# Minibinder mutations against a Bradyrhizobium mobilization protein

The target was a mobilization protein from an unclassified Bradyrhizobium.

Target sequence: MDTTETKPKRIKRTPEQRLTALAAETARVEAEIQARDEREAKVVGAVVIRWAYDSPANAKQLVSIIDNDGLPDVDLRRVTDLLGRLHIFSMRQDPVPPTETEHS

Starting minibinder: MSRSKRAAIRAIDRSYRRQTRRLRRRIREIRRRSRRGDDDALRRIRYYEEEMASLDSYLRRLARRVLRRSRS

Structure prediction before any mutation:
């Protein structure tokens, strides 16, 4: 009984196994799309931050936009340092050279 | 008090300490280099002191908003 099976059969995936494989592939594709979107957001974010440091008025505008967005606590925690630096720069009357003002 | 709320409050406090430490270092450097009666140096010091006060006011407002939220 234990060893009387004559030869191995090719094992076809069950419908349940096929559904699991499709879900995994879908998850992989969704992760790739998300990663692309995150890279794009990073590039745009860098452009916006650079624009904010072009003048104290621009920095003030960006701080206001972010403050009014109502970020959840997780996201707010991540940008607290940036908000502080932008706020200080927005108070300046003369531009400060970038090497003396650390940008993020 | 949620974990995310506590983490945001700590991040605000750390940001204040980090940025004021840098500003205070700049004030010490100006005092070390300046001569007696250097009005320009005194004006620059007052400017940084005003920046620290403004930053404190801003970050306290931010912290109050975090504390008012019921969920995050």
């Amino acid at each position: 009984m234990d060893t009387t099976e004559t030869k191995p059969k090719r094992i076809k995936r069950t419908p349940e196994q096929r559904l699991t494989a499709l879900a995994a592939e879908t998850a992989r594709v969704e992760a790739e799309i998300q990663a692309r979107d995150e890279r794009e957001a990073k590039v745009v974010g860098a452009v916006v931050i650079r624009w904010a440091y072009d003048s104290p008025a621009n920095a003030k505008q960006l701080v206001s936009i972010i403050d009014n967005d109502g970020l959840p606590d997780v996201d707010l925690r991540r940008v607290t340092d940036l908000l502080g630096r932008l706020h200080i720069f927005s108070m300046r009357q003369d531009p400060v050279p970038p090497t003396e003002t650390e940008h993020s | 008090m949620s974990r995310s709320k506590r983490a945001a409050i700590r991040a605000i406090d750390r940001s204040y300490r980090r940025q004021t430490r840098r500003l205070r270092r700049r004030i010490r450097e100006i005092r070390r280099r300046s001569r007696r009666g250097d009005d320009d140096a005194l004006r620059r010091i007052r400017y940084y002191e005003e920046e620290m006060a403004s930053l404190d006011s801003y970050l306290r407002r931010l912290a109050r908003r975090v504390l008012r939220r019921s969920r995050s």

All structures and outcomes here came from computation, and none was measured in an experiment.

## Around the target's Asp73 and Asp67

Ala8→Leu binding outlook: likely positive. In binder helix 1, Ala8 had only grazed the target's Asp73 and Arg77. Leucine settled against both and reached Leu76, while the binder's Ser4 gained a hydrogen bond to Asp73. The longer nonpolar side chain probably covered this patch better. This candidate became the reference, the design that later mutations had to beat.

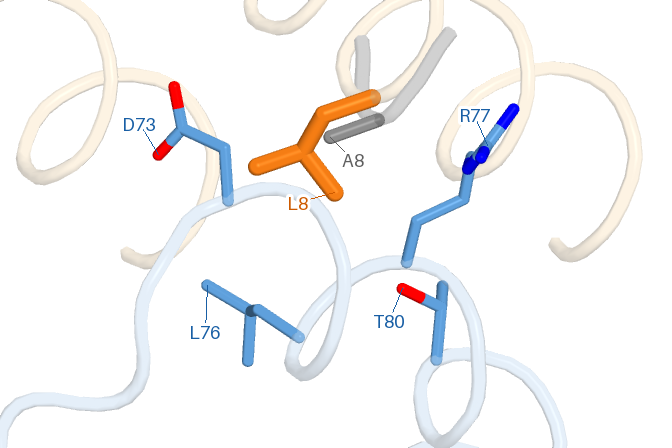
Ala8→Leu near the target's Asp73, Leu76, Arg77 and Thr80, with the old side chain gray, the new one orange and target residues blue. These views use one predicted model apiece and draw its polar contacts as dashes; the text follows the consensus of the predictions, so the two can differ.

With Tyr58→Asp, the binder was expected to bind far less tightly. From helix 2, Tyr58 had lain against the target's Val63, Asp67, Leu83 and His87 and hydrogen-bonded to Asp67. The mutant could not be placed reliably on the target. Losing the ring and putting a negative charge near Asp67 were both plausible causes, and tyrosine stayed.

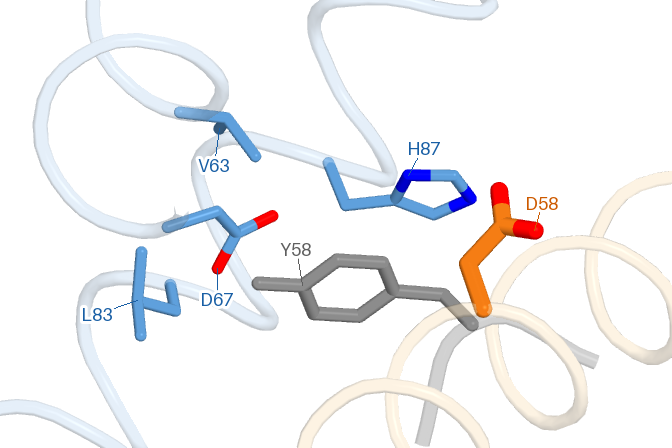
Tyr58→Asp, laid onto the earlier design's pose, with the target's Val63, Asp67, Leu83 and His87.

## From the target's Asp81 to Ile88

So here's the deal with Ser15→Thr: it was predicted to bind the target better. Ser15, in helix 1, had touched and hydrogen-bonded to the target's Asp81. Threonine bonded to that residue's backbone and also rested against Thr80, probably because it added a methyl group while keeping a hydroxyl. The binder's Gln19 gained the target's Ile88 and its Glu51 gained Met91, though the Ser4 hydrogen bond was among the contacts lost. Thr15 joined Leu8 in the reference.

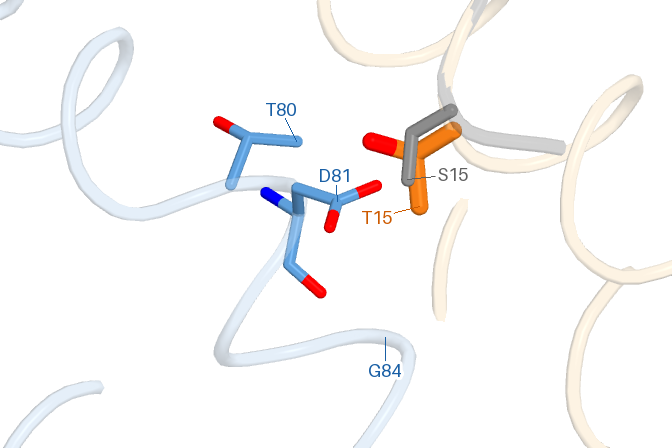
Ser15→Thr beside the target's Thr80, Asp81 and Gly84.

Seemingly, the Arg22→Glu candidate's modelled affinity was lower than the reference's. Arg22, further along helix 1, had only brushed the target's Arg85. An acid might have paired with that arginine, but glutamate found no lasting partner. The binder's Gln19 shifted from Ile88 toward the target's Asp81, Gly84 and Arg85, and Thr15 lost its hydrogen bond, so the cost may have been indirect. Arg22 was kept.

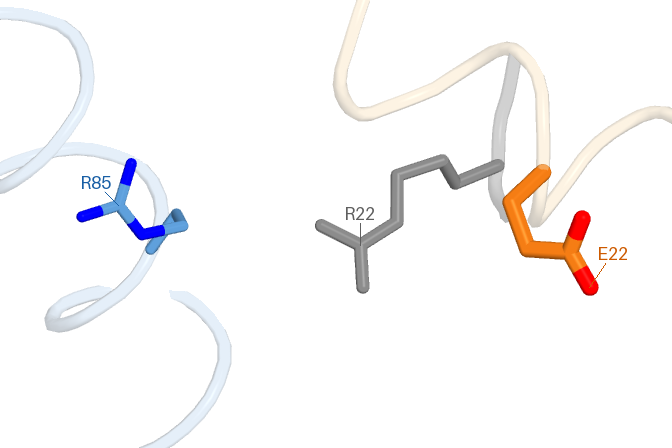
Arg22→Glu near the target's Arg85.

The computed outcome of Glu51→Ser was a more stable complex. In helix 2, glutamate had leaned on the target's Met91, whereas serine sat against Ile88. The binder's Leu23 also reached Ile88, its Tyr47 hydrogen-bonded to the Ile88 backbone, and its Gln19 bonded to Asp81, although Leu62 left the target's Leu76. A smaller side chain apparently let its neighbors close around Ile88. The reference now carried Leu8, Thr15 and Ser51.

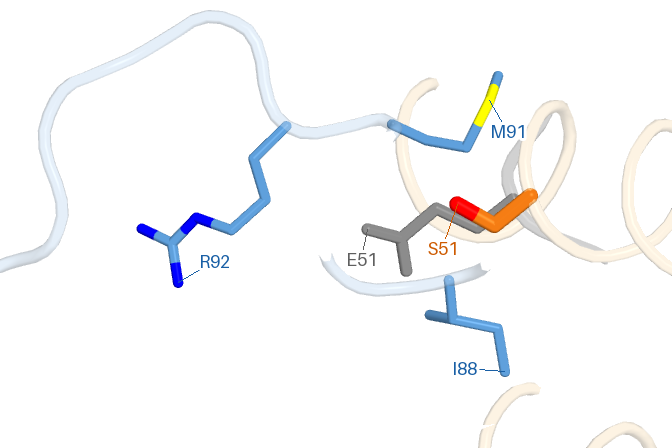
Glu51→Ser with the target's Ile88, Met91 and Arg92.

## The target's acidic side chains and their neighbors

The binding outlook for Tyr58→Val was likely negative. The binder's tyrosine had spanned the target's Val63, Asp67 and His87, but valine reached only His87 and could not hydrogen-bond to Asp67. The binder's Ser54 and Arg69 also lost hydrogen bonds involving backbone atoms. Being nonpolar was apparently not enough without tyrosine's reach and hydroxyl, and the mutation was dropped.

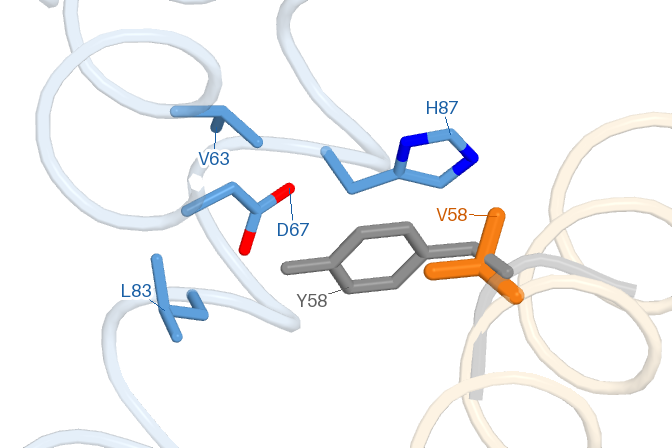
Tyr58→Val with the target's Val63, Asp67, Leu83 and His87.

With the reversion Leu8→Ala, the binder was expected to bind about as tightly. Alanine kept the target's Asp73 but gave up Leu76 and Arg77, while the binder's Leu62 returned to Leu76. That may have compensated, which would explain why leucine mattered less here than in the starting design. Leu8 remained in the reference.

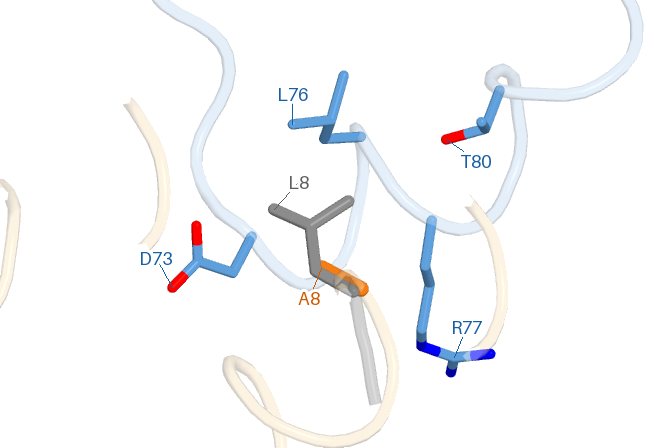
Leu8→Ala near the target's Asp73, Leu76, Arg77 and Thr80.

As for Tyr58→Lys, it was predicted to bind much worse. In principle lysine could have replaced the hydrogen bond to the target's Asp67 with a salt bridge, but no trustworthy bound arrangement emerged. Together with aspartate and valine, this suggested that neither charge nor a small greasy group could replace the ring lying across the target's Val63 and His87. Tyr58 stayed.

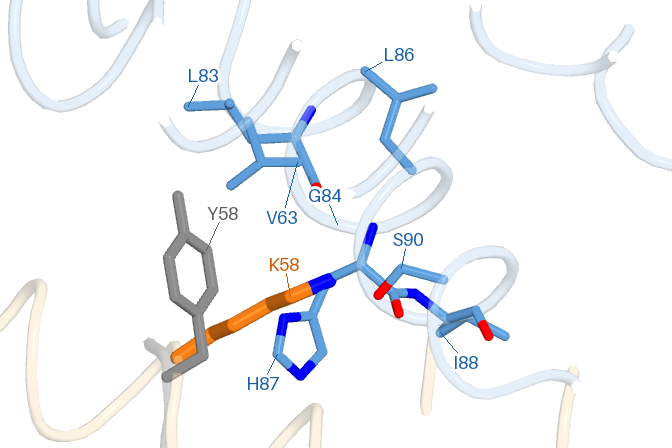
Tyr58→Lys, laid onto the earlier design's pose, with the target's Val63, Leu83, Gly84, Leu86, His87, Ile88 and Ser90.

The Arg18→Lys candidate's computed affinity seemed about the same as the reference's. Both side chains formed a salt bridge from helix 1 to the target's Asp81, so the positive charge probably mattered more than the group carrying it. Arginine was retained.

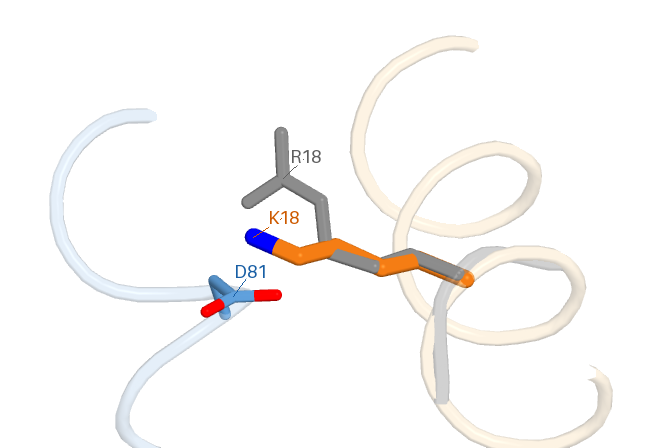
Arg18→Lys opposite the target's Asp81.

## Along the target's Leu76 to Ile88 stretch

In the model, Leu55→Phe strongly destabilized the complex. Phenylalanine touched the same target residues from helix 2 as leucine had: Gly84, His87 and Ile88. However, the binder's Thr15 and Gln19 lost their hydrogen bonds to Asp81, and Ser51 came off Ile88. Glycine lets a partner approach closely, and the larger ring may have disturbed that close fit. Leu55 was kept.

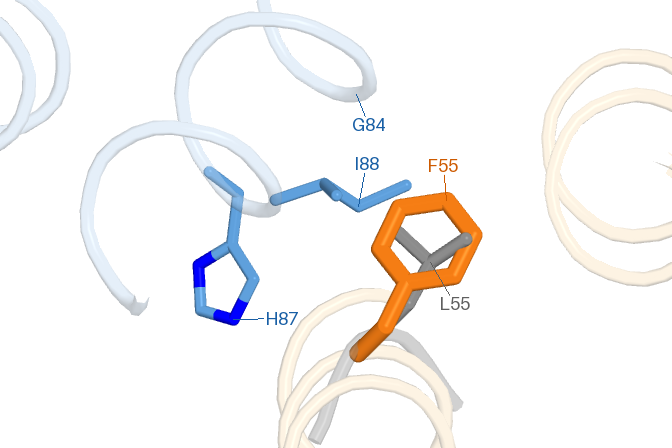
Leu55→Phe against the target's Gly84, His87 and Ile88.

Thr15→Asp binding outlook: likely very negative. The binder's threonine had touched the target's Thr80 and hydrogen-bonded to the Asp81 backbone. Aspartate did neither and put its negative charge beside Asp81's, where repulsion was a likely penalty. New contacts from the binder's Ala7 and Leu62 did not make up for it, and the candidate was set aside.

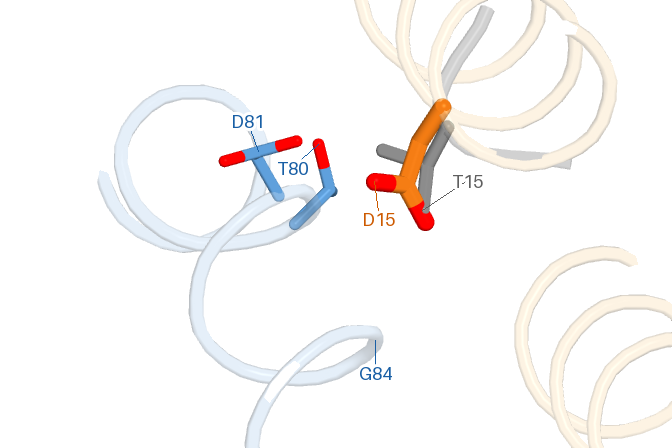
Thr15→Asp beside the target's Thr80, Asp81 and Gly84.

With Leu8→Trp, the binder was expected to bind less tightly. Tryptophan kept leucine's contacts with the target's Asp73, Leu76 and Arg77 and added a hydrogen bond to Thr80, while the binder's Ala7 reached Arg77. Those contacts did not explain the decline, though the bulky ring may have fitted awkwardly. Leucine stayed.

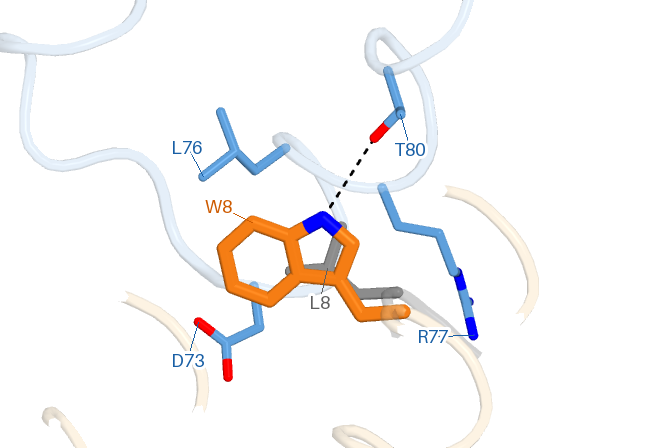
Leu8→Trp near the target's Asp73, Leu76, Arg77 and Thr80.

Here's the deal with Thr15→Ile: the prediction was far weaker binding. Isoleucine still touched the target's Asp81 but lost the backbone hydrogen bond and the contact with Thr80. The binder's Ile12 also left Thr80, Gln19 lost its bond to Asp81, and Ser51 left Ile88. Isoleucine is branched like threonine and uncharged, so the results at this position pointed to a need for a small side chain with a hydroxyl. Thr15 was retained.

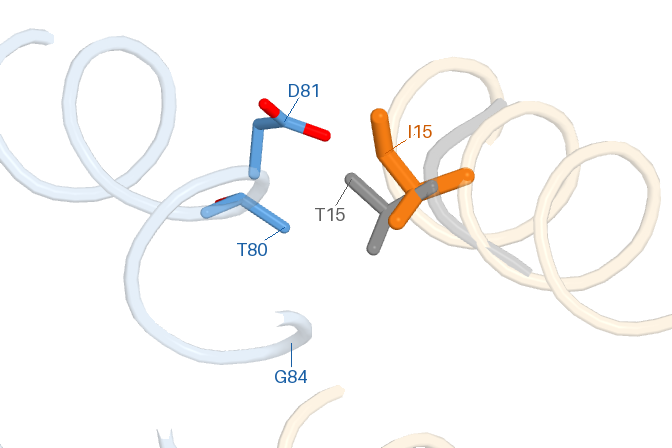
Thr15→Ile beside the target's Thr80, Asp81 and Gly84.

## The target's His87 to Arg92 and the binder's periphery

Compared with the reference, Ser54→Asn appeared to have lower predicted affinity. Asparagine preserved this helix 2 position's backbone hydrogen bond with the target's His87 and its contact with Met91, but lost serine's additional bond to His87. The binder's Tyr47, Ser51 and Leu55 each lost a contact too, although Tyr58 gained the target's Leu83. The longer amide probably fitted this spot less well, and serine was kept.

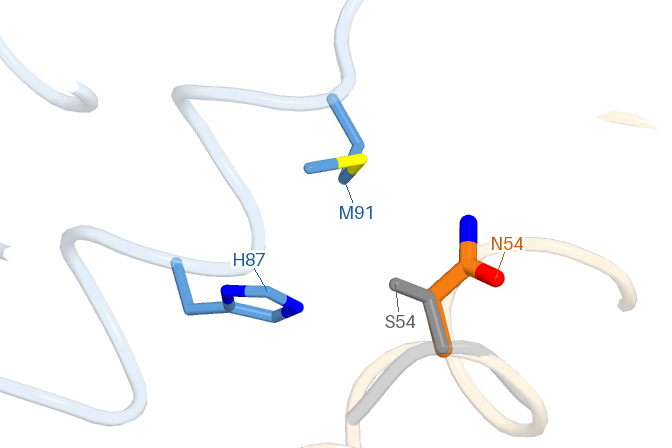
Ser54→Asn with the target's His87 and Met91.

The modelled outcome of Arg26→Ala was an essentially unchanged complex. In the starting design this helix 1 arginine had been near the target's like-charged Arg92, but in the reference it had no persistent target contact, and neither did alanine. There was apparently little to gain or lose, so Arg26 stayed.

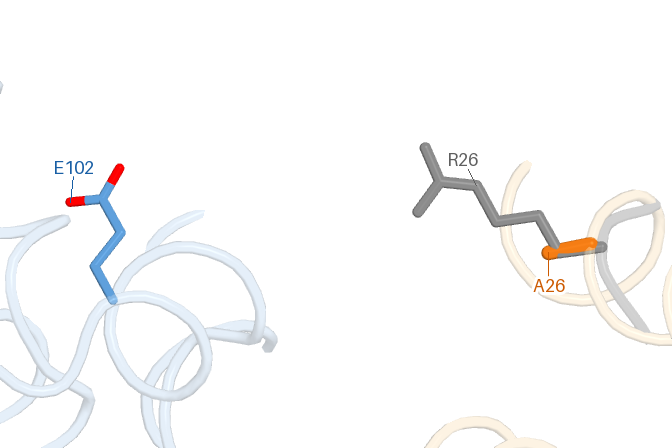
Arg26→Ala with the target's Glu102.

For Asp39→Pro, the binding outlook was likely neutral. Neither residue engaged the target consistently from this helix 2 position. Proline often disrupts helices, but it seemed to be tolerated here, away from the interface. The reference kept aspartate.

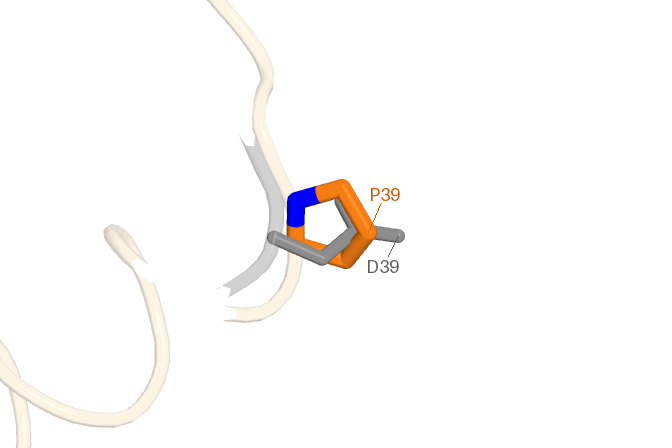
Asp39→Pro, with no target residue near enough to be drawn.

With Ser51→Phe, the binder was expected to bind much less tightly. Phenylalanine touched the target's Met91 and Arg92 as well as Ile88, serine's partner. Meanwhile the binder's Leu23 lost Ile88, and its Tyr47 lost both Met91 and the hydrogen bond to the Ile88 backbone. Like the original glutamate, a large side chain here seemed to keep useful neighbors off the target. Serine stayed.

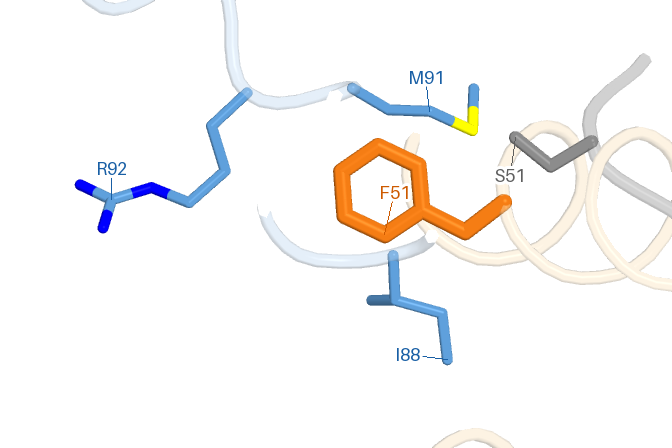
Ser51→Phe with the target's Ile88, Met91 and Arg92.

## What this target wants from a binder

The best design combined Ala8→Leu, Ser15→Thr and Glu51→Ser. It had a confidently modelled interface and was predicted to bind far better than the starting design.

Final minibinder: MSRSKRALIRAIDRTYRRQTRRLRRRIREIRRRSRRGDDDALRRIRYYEESMASLDSYLRRLARRVLRRSRS

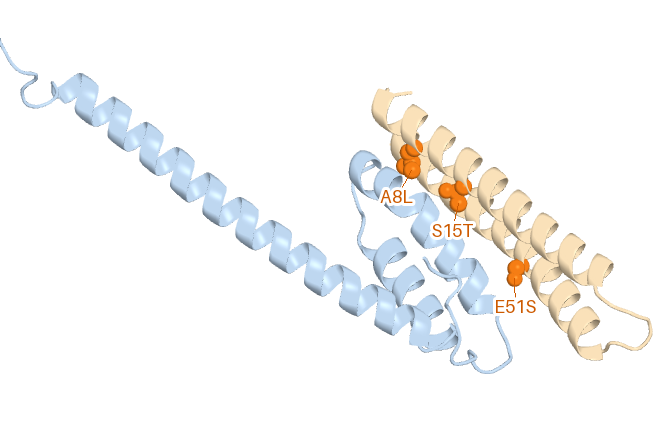
The final complex, with the target pale blue, the binder pale orange and the side chains that differ from the start as orange spheres.

On binder helix 2, the predictions favored tyrosine at 58, spanning the target's Val63 and His87 and hydrogen-bonding to Asp67. They also favored leucine at 55 against the target's Gly84, serine at 54 for bonding to His87, and a small residue at 51, apparently leaving room for the binder's Leu23 and Tyr47 around the target's Ile88.

On helix 1, they favored threonine at 15 beside the target's Thr80 and Asp81, with either arginine or lysine at 18 pairing with Asp81. Leucine suited position 8, although alanine did about as well once Thr15 and Ser51 were present. The binder's Lys5, Arg65 and Arg69 formed salt bridges with the target's Asp73 or Asp67 but were never mutated, so their importance was untested. Binder positions 26 and 39 tolerated the substitutions tried.

The predictions argued against replacing the binder's Tyr58, placing acids at 15 or 22, swapping the hydroxyl at 15 or 54 for a larger group, and adding aromatic bulk at 8, 51 or 55. A side chain that touched more of the target often fared worse, especially when its neighbors lost their own contacts.